Nanobody edits against a bacterial DUF4160 protein

The target is a bacterial DUF4160 domain-containing protein: MVAYKWEAGGSMPTIRRFANCKIAIYADDHLPPHFHIEGRGFRALVEIETLEVRAGDIRRAAEALEWAASNRDLLRAEWNRIVRRD

The binder starts as this nanobody, numbered sequentially along the chain: QVQLQESGGGLVQAGGSLRLSCTASGRTSSIYVMGWFRQAPGKEREFVATVLWSDGDTDYADSVKGRFTISRDNAKNTVYLQMNSLKPEDTAVYYCAAIIILSIVRRIFNVYWGQGTQVTVSS

This is the structural model for those sequences.
Amino acid sequence: MVAYKWEAGGSMPTIRRFANCKIAIYADDHLPPHFHIEGRGFRALVEIETLEVRAGDIRRAAEALEWAASNRDLLRAEWNRIVRRD
Amino acid sequence: QVQLQESGGGLVQAGGSLRLSCTASGRTSSIYVMGWFRQAPGKEREFVATVLWSDGDTDYADSVKGRFTISRDNAKNTVYLQMNSLKPEDTAVYYCAAIIILSIVRRIFNVYWGQGTQVTVSS
């Protein structure tokens, strides 16, 4: 679990919003490439290449998980832009 | 593969009730959660309710708490959504979703959706 919490919404790291959560990539992260699913009362950390859930709760995240599975190339490209910039 | 079949949608007057069902078939041995999302005209699909398959723990969107009840029957691989006190804003296509464990050790999951069932609430 990330020790510091970023405010939801209005963040430049948001990749895709859904009605109840978002997918985000943050510039301060280490390998392997991953993204976050963040919603009201839940968070999850998912590896981009494998879709392995490294941490957190996915019970409310069906739509985000399906979208991520269909958009791995975009997520990899966004990781390279966002993380590499820093 | 897993197939999800919804039933129970229809037209109902405001204040009325409907009960939706969704049955999973195929390779269903590792259901993690099942639940419901909905999509109203011109809106994004939104979370409605889920039930954790192992212990029956439930979760609801704020907009439906106290009016909708989700339940499951593990033996039938079926989830139900009892919708009471329906309002016109509940009008939407309701989609069943299932999160299936592909690898418990690796924590890898797959997601399946039904085709959707229309719920229309008239004033």

All structures and binding effects here are predicted by computer, not measured in a laboratory.

What is the verdict on V33D, L52T and F109Y together? They are predicted to be highly detrimental. In the starting design, V33 in CDR1 and L52 in CDR2 lie against the target's R59, while F109 in CDR3 covers its V53 and I58. The variant finds no reliable placement on the target, so we have no new contacts to inspect and cannot single out an edit.

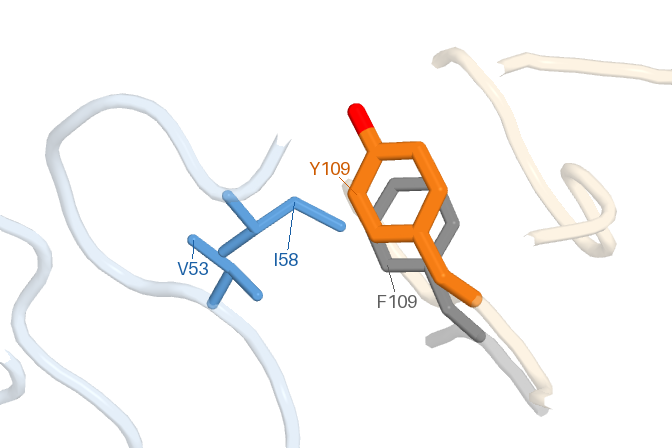
F109Y beside the target's V53 and I58, with the old side chain gray, the new one orange and target residues blue. These views use one predicted model apiece and draw its polar contacts as dashes; the description keeps to bonds found in a majority of the models.

Is the D57S variant worse at binding than the parent sequence? No, it is predicted to be better. This CDR2 aspartate forms a salt bridge with the target's R59, whereas serine only grazes it, and the binder's Y32 loses touch with R59 too. The contacts do not explain the gain, but they warn us that a salt bridge need not be an asset. D57S joins the parent sequence.

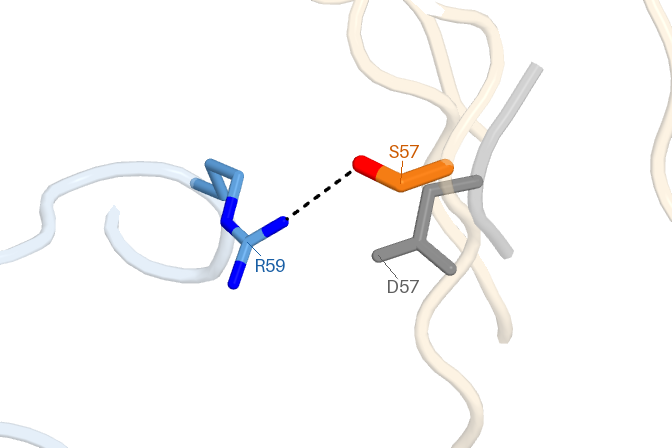
D57S beside the target's R59.

Is a variant with Y32L, T50S and I108L an improvement or a regression? A predicted regression. In CDR1, leucine keeps Y32's contact with the target's I58, and in CDR2, S50 gains a hydrogen bond to the backbone of R59. But CDR3 loosens: L108 loses isoleucine's hold on the target's E52, R107 loses its backbone pairing with V53, and F109 leaves V53 and I58. The binder's D59 also nears the target's like-charged D57. These costs probably outweigh the gains, and we keep the parent sequence.

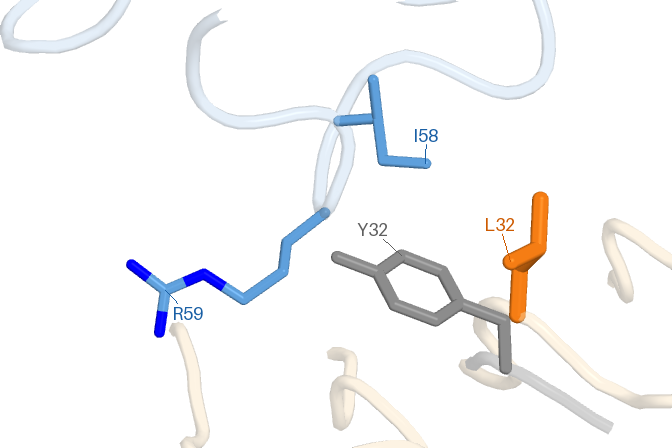
Y32L beside the target's I58 and R59.

Should the combination of L52T, F109Y and N110K be avoided? No, it boosts predicted binding. Where L52 only brushes the target's R59, threonine offers it a hydrogen bond, and the binder's Y32 regains contact with that arginine. Y109 covers the target's V53 and I58 as phenylalanine does, and CDR3 position 110 has no lasting contact either way. The hydrogen bond is a plausible cause, though not an isolated one, and all three edits enter the parent sequence. Since L52T and F109Y are tolerated here, suspicion for the first variant falls on V33D, although the background differs.

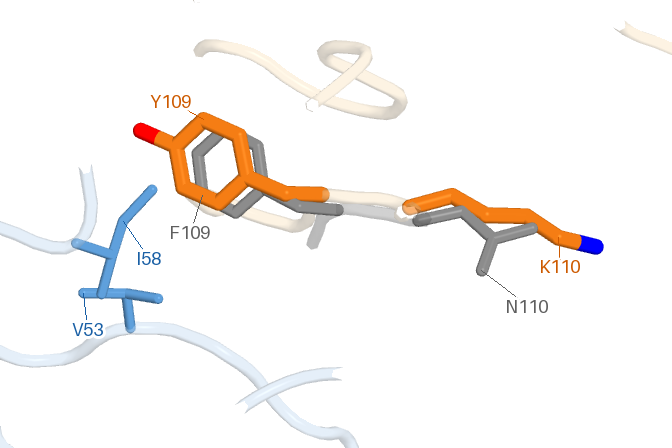
F109Y and N110K, with the target's V53 and I58.

Do I99V, R107H and I108R reduce affinity? Yes, predicted affinity falls sharply. All three sit in CDR3. I99 rests against the target's I58 and A62, I108 lies along E52, and R107 pairs backbone to backbone with V53 while hydrogen bonding to the backbone of G56. Shortening two side chains and charging a third may disturb this stretch, but the variant yields no trustworthy complex to check.

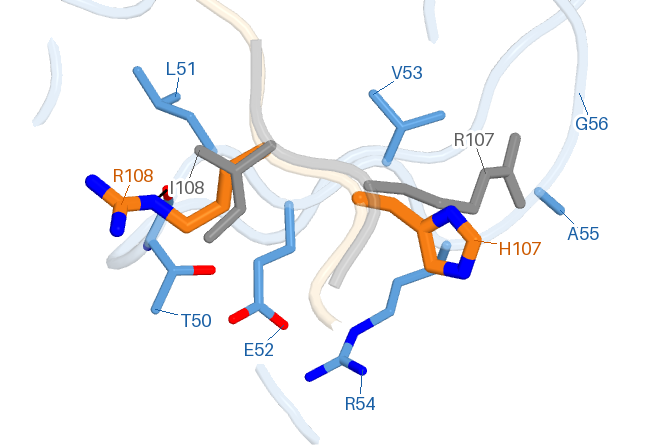
R107H and I108R beside target residues T50 through G56.

How should we judge D59Q, R106V and V111L? As very detrimental in the prediction. The binder's D59, in CDR2, has a salt bridge to the target's R60, and R106, in CDR3, has one to E52. V111, also in CDR3, fits against A62 and E66 on a target helix. The edits remove both charges and enlarge the valine. With no dependable structure for the variant, we cannot tell which matters most.

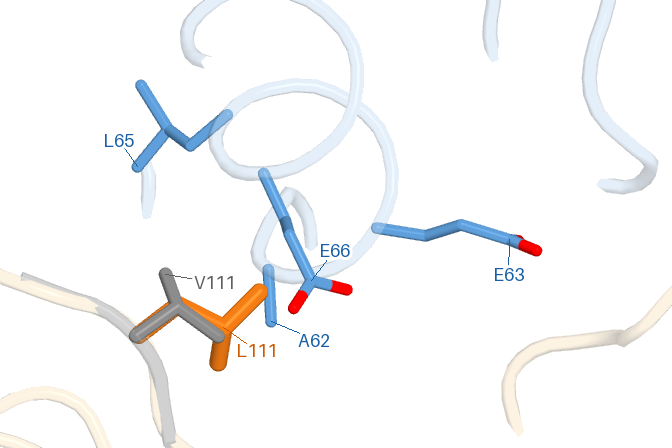
V111L laid onto the parent's pose, with the target's A62, E63, L65 and E66.

Does the V33Y variant bind worse than the parent sequence? Yes, it is predicted to be far worse. Valine touches the target's R59, and tyrosine reaches I58 as well, while the binder's T50 also meets R59. However, Y32 loses R59, and the framework residue F37 loses the target's E63. The large ring probably wins its extra contact by unseating its neighbours.

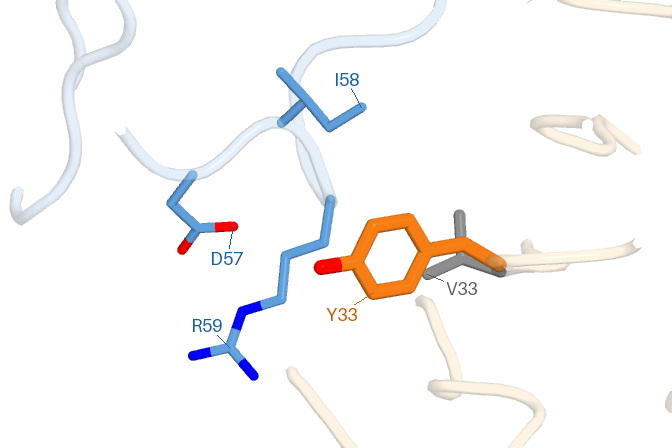
V33Y beside the target's D57, I58 and R59.

Do T52E, S57D and K110A make an improvement or a regression? A large predicted regression. Restoring the binder's D57 restores its salt bridge with the target's R59, but E52 scarcely reaches that arginine, and threonine's hydrogen bond is gone. Position 110 stays off the interface. No edit is isolated, yet the result agrees with D57S: surrounding R59 with acids does not appear to help.

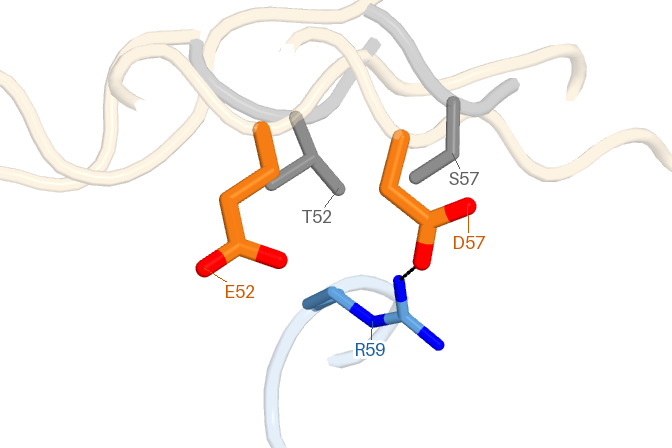
T52E and S57D beside the target's R59.

Should we avoid Y109M? Yes, predicted binding drops steeply. Tyrosine lies firmly across the target's V53 and I58, while methionine only skims them and L51, and the binder's F37 again loses E63. Methionine is hydrophobic too, so the inference is that this patch needs the broad, rigid face of a ring.

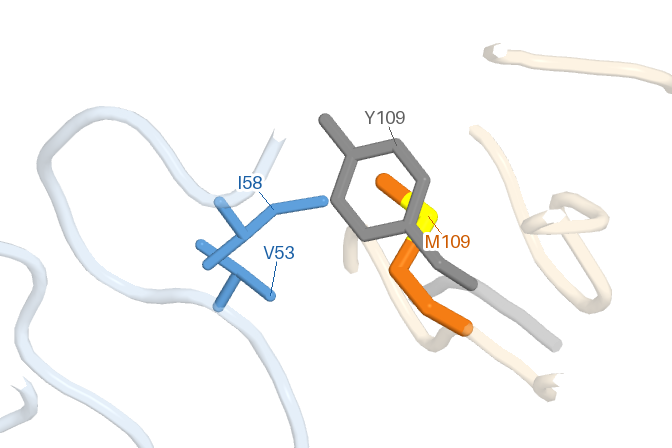
Y109M beside the target's V53 and I58.

Do T52S, I99T and R107K lower affinity? Yes, computed affinity decreases greatly. S52 loses threonine's hydrogen bond to the target's R59. The smaller, more polar T99 hardly reaches I58 and A62. K107 keeps the backbone pairing with the target's V53 but loses arginine's hydrogen bond to G56. Each edit looks modest and each weakens a contact, so we cannot apportion the loss.

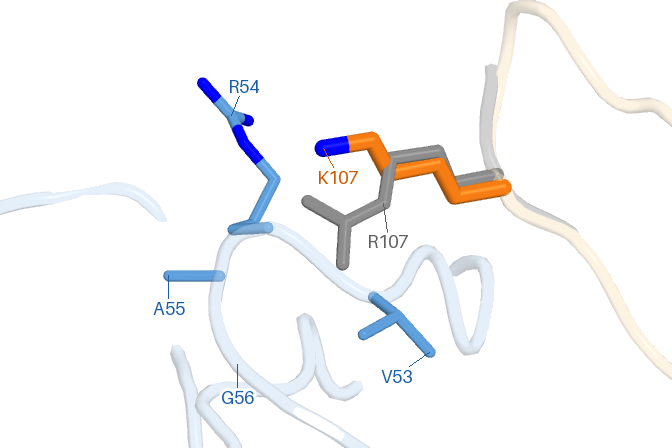
R107K beside the target's V53, R54, A55 and G56.

And the verdict on Y32D? Strongly detrimental to predicted binding. Tyrosine leans on the target's I58 and R59, whereas aspartate makes only glancing contact, and the binder's F37 parts from E63. An acid near an arginine sounds attractive, but no salt bridge forms. What probably counts here is surface against the isoleucine and the arginine's long side chain.

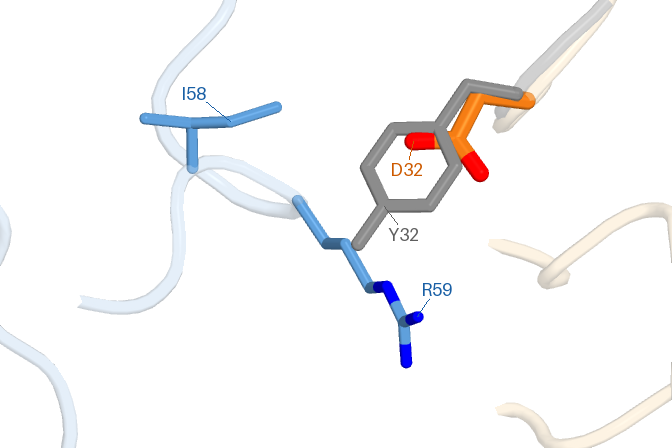
Y32D beside the target's I58 and R59.

Is the V111E variant a worse binder than the parent sequence? Yes, it is expected to be much worse. Valine nestles against the target's A62 and E66, and the variant has no convincing bound position. A likely reason is that glutamate brings a negative charge into a close-fitting spot beside the target's own E63 and E66.

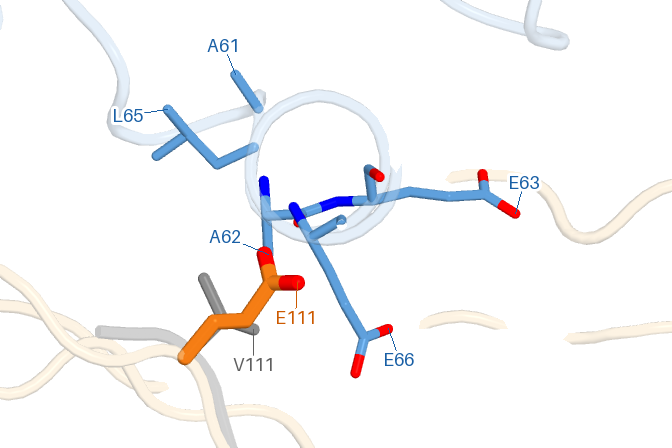
V111E laid onto the parent's pose, with the target's A61, A62, E63, L65 and E66.

Is R106L a step forward or back? A step back in predicted binding. Arginine both lies along the target's E52 and forms a salt bridge with it, while leucine merely brushes E52 and V53. Here the charge pair, or the reach that comes with it, does seem to earn its place.

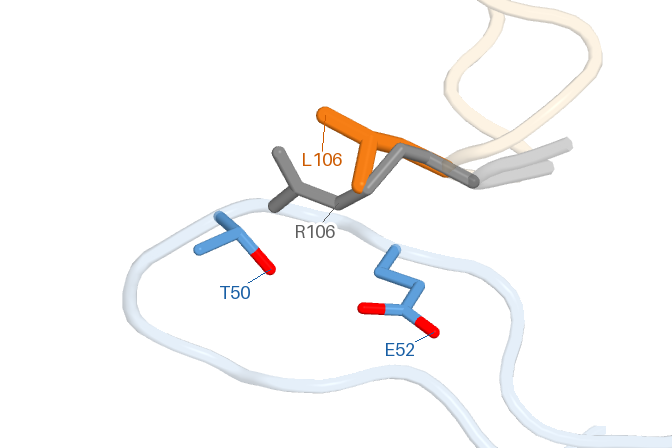
R106L beside the target's T50 and E52.

Is Y109G an edit to avoid? Yes, modelled binding falls a long way. Glycine leaves the target's V53 and I58 uncovered and only faintly contacts L51. The binder's T52 also loses its hydrogen bond to R59, and a new salt bridge from framework R45 to the target's E66 does not compensate. As with methionine, the missing ring is the likely cause, and glycine may also loosen the loop.

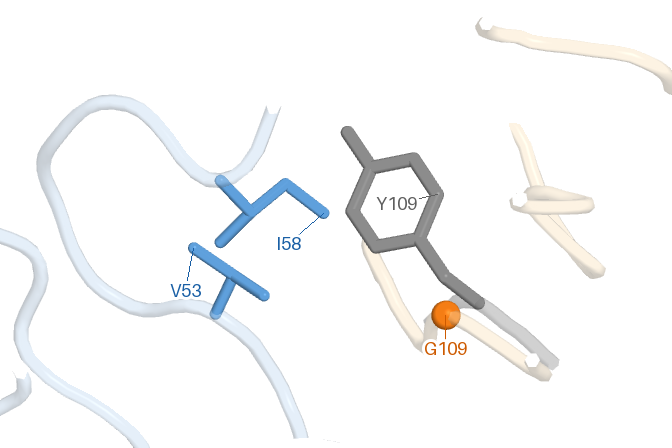
Y109G beside the target's V53 and I58.

Does I101K reduce affinity for the target? No, predicted affinity increases. Neither isoleucine nor lysine at this CDR3 position keeps a steady contact with the target, so the contacts offer no explanation. Lysine may suit an exposed part of the loop better, but that is conjecture. I101K is carried into the parent sequence.

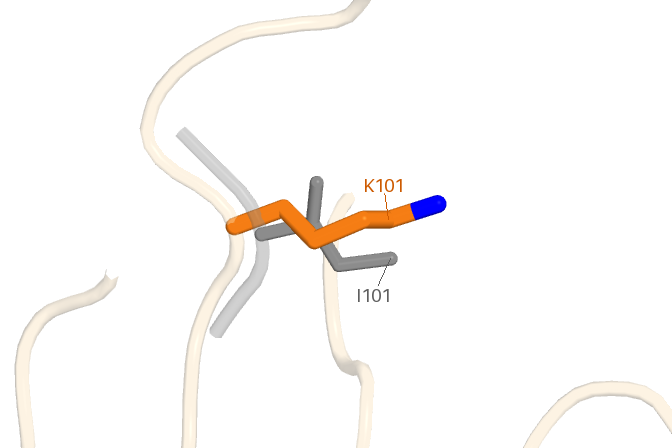
I101K, with no target residue close enough to be drawn.

What do we make of V111Y? It is predicted to do great harm. Valine touches the target's A62 and E66, while tyrosine trades E66 for L65. The framework's F37 and R45 both lose the target's E63, with R45 giving up a salt bridge. The ring is probably too bulky to let the helix settle against the nanobody. Together with V111E, this suggests a site for something small and nonpolar.

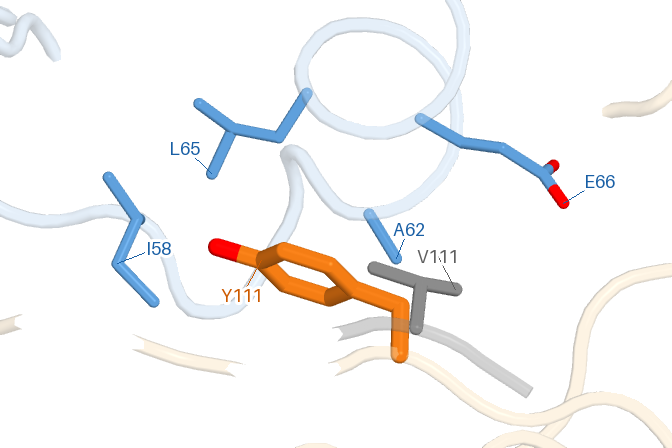
V111Y beside the target's I58, A62, L65 and E66.

Is a variant with R106M, I108M and Y109R worse than the parent sequence? Yes, far worse by prediction. M106 loses the salt bridge to the target's E52, M108 only grazes T50, L51 and E52, and R109 keeps I58 but lets go of V53. The binder's Y60 and R107 gain hydrogen bonds, but F37, I99 and R107 each lose a close contact. The result fits the single edits at 106 and 109, without telling us what I108M does alone.

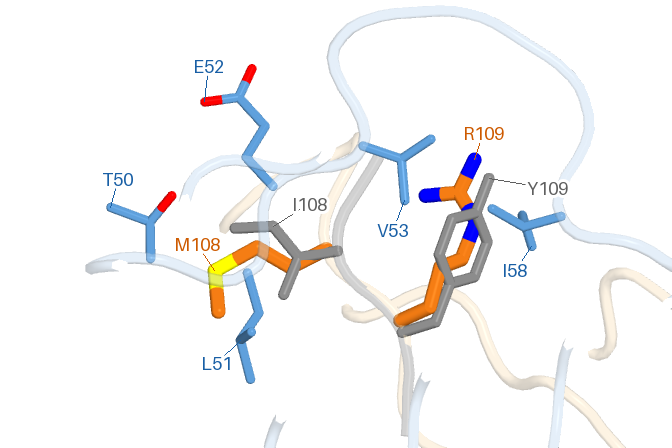
Y109R and I108M beside the target's T50, L51, E52, V53 and I58.

Is Y109F an improvement or a regression? Neither, as it is predicted to perform on par, and the parent sequence keeps tyrosine. Both rings cover the target's V53 and I58, so the hydroxyl appears dispensable. This also suggests that the earlier gain from L52T, F109Y and N110K owes more to the other two edits.

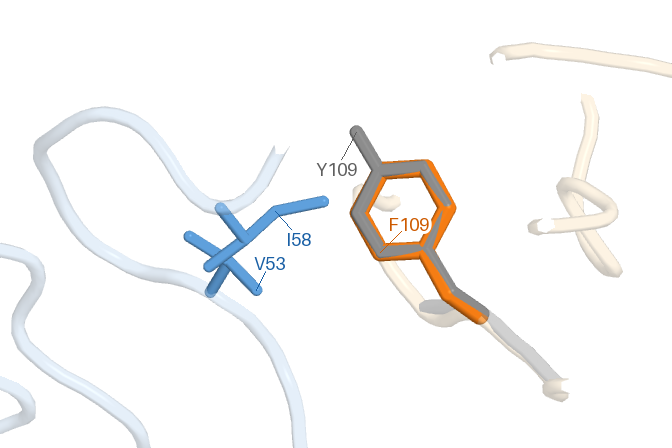
Y109F beside the target's V53 and I58.

Should D59A be avoided? Not necessarily, since its predicted effect is neutral. Alanine still touches the target's R60 but gives up the salt bridge, while the binder's S57 gains a hydrogen bond to R59. That bond may offset the loss, or the bridge may contribute little. The parent sequence keeps D59.

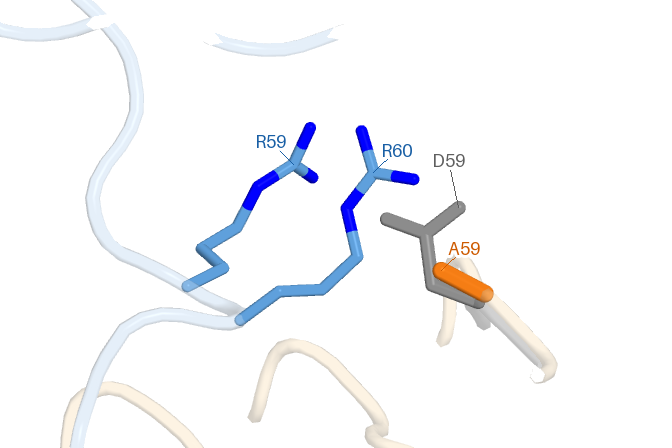
D59A beside the target's R59 and R60.

The best design overall carries L52T, D57S, I101K, F109Y and N110K, and is predicted to bind far better than the start, with a confidently modelled interface: QVQLQESGGGLVQAGGSLRLSCTASGRTSSIYVMGWFRQAPGKEREFVATVTWSDGSTDYADSVKGRFTISRDNAKNTVYLQMNSLKPEDTAVYYCAAIIKLSIVRRIYKVYWGQGTQVTVSS

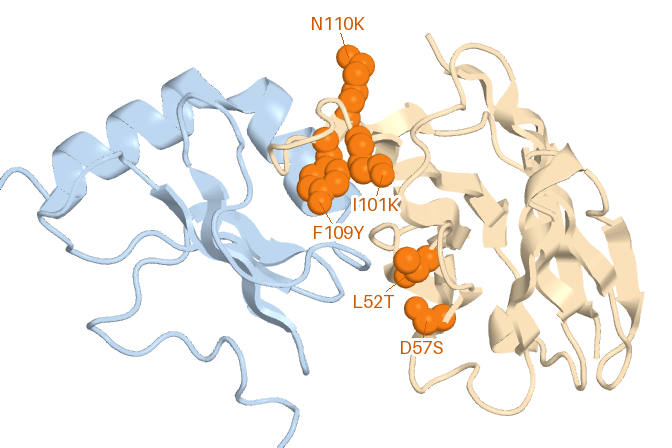
The whole final complex, with the target pale blue, the binder pale orange and side chains that differ from the start as orange spheres.

So what does this target want? The predictions favor an aromatic ring, tyrosine or phenylalanine, at binder position 109 over the target's V53 and I58, and a compact valine at 111 against the helix. They favor Y32 across the target's I58 and R59, with a small V33 beside it, and R106 paired with the target's E52. The binder's I99, R107 and I108 look worth keeping, as does T52 with its hydrogen bond to R59, though these are changed only in combinations. Serine is preferred to aspartate at binder position 57, and lysine to isoleucine at 101, for reasons the contacts do not reveal. The framework, never edited, also contributes: F37, R45 and W113 meet the helix, F47 touches the target's N20 and R60, and D62 pairs with its R40.

The predictions disfavor losing the ring at 109, adding bulk at 33 or 111, and placing an acid at 32, 57 or 111. Salt bridges need judging one by one, since the binder's R106 appears useful, its D59 replaceable and its D57 better removed.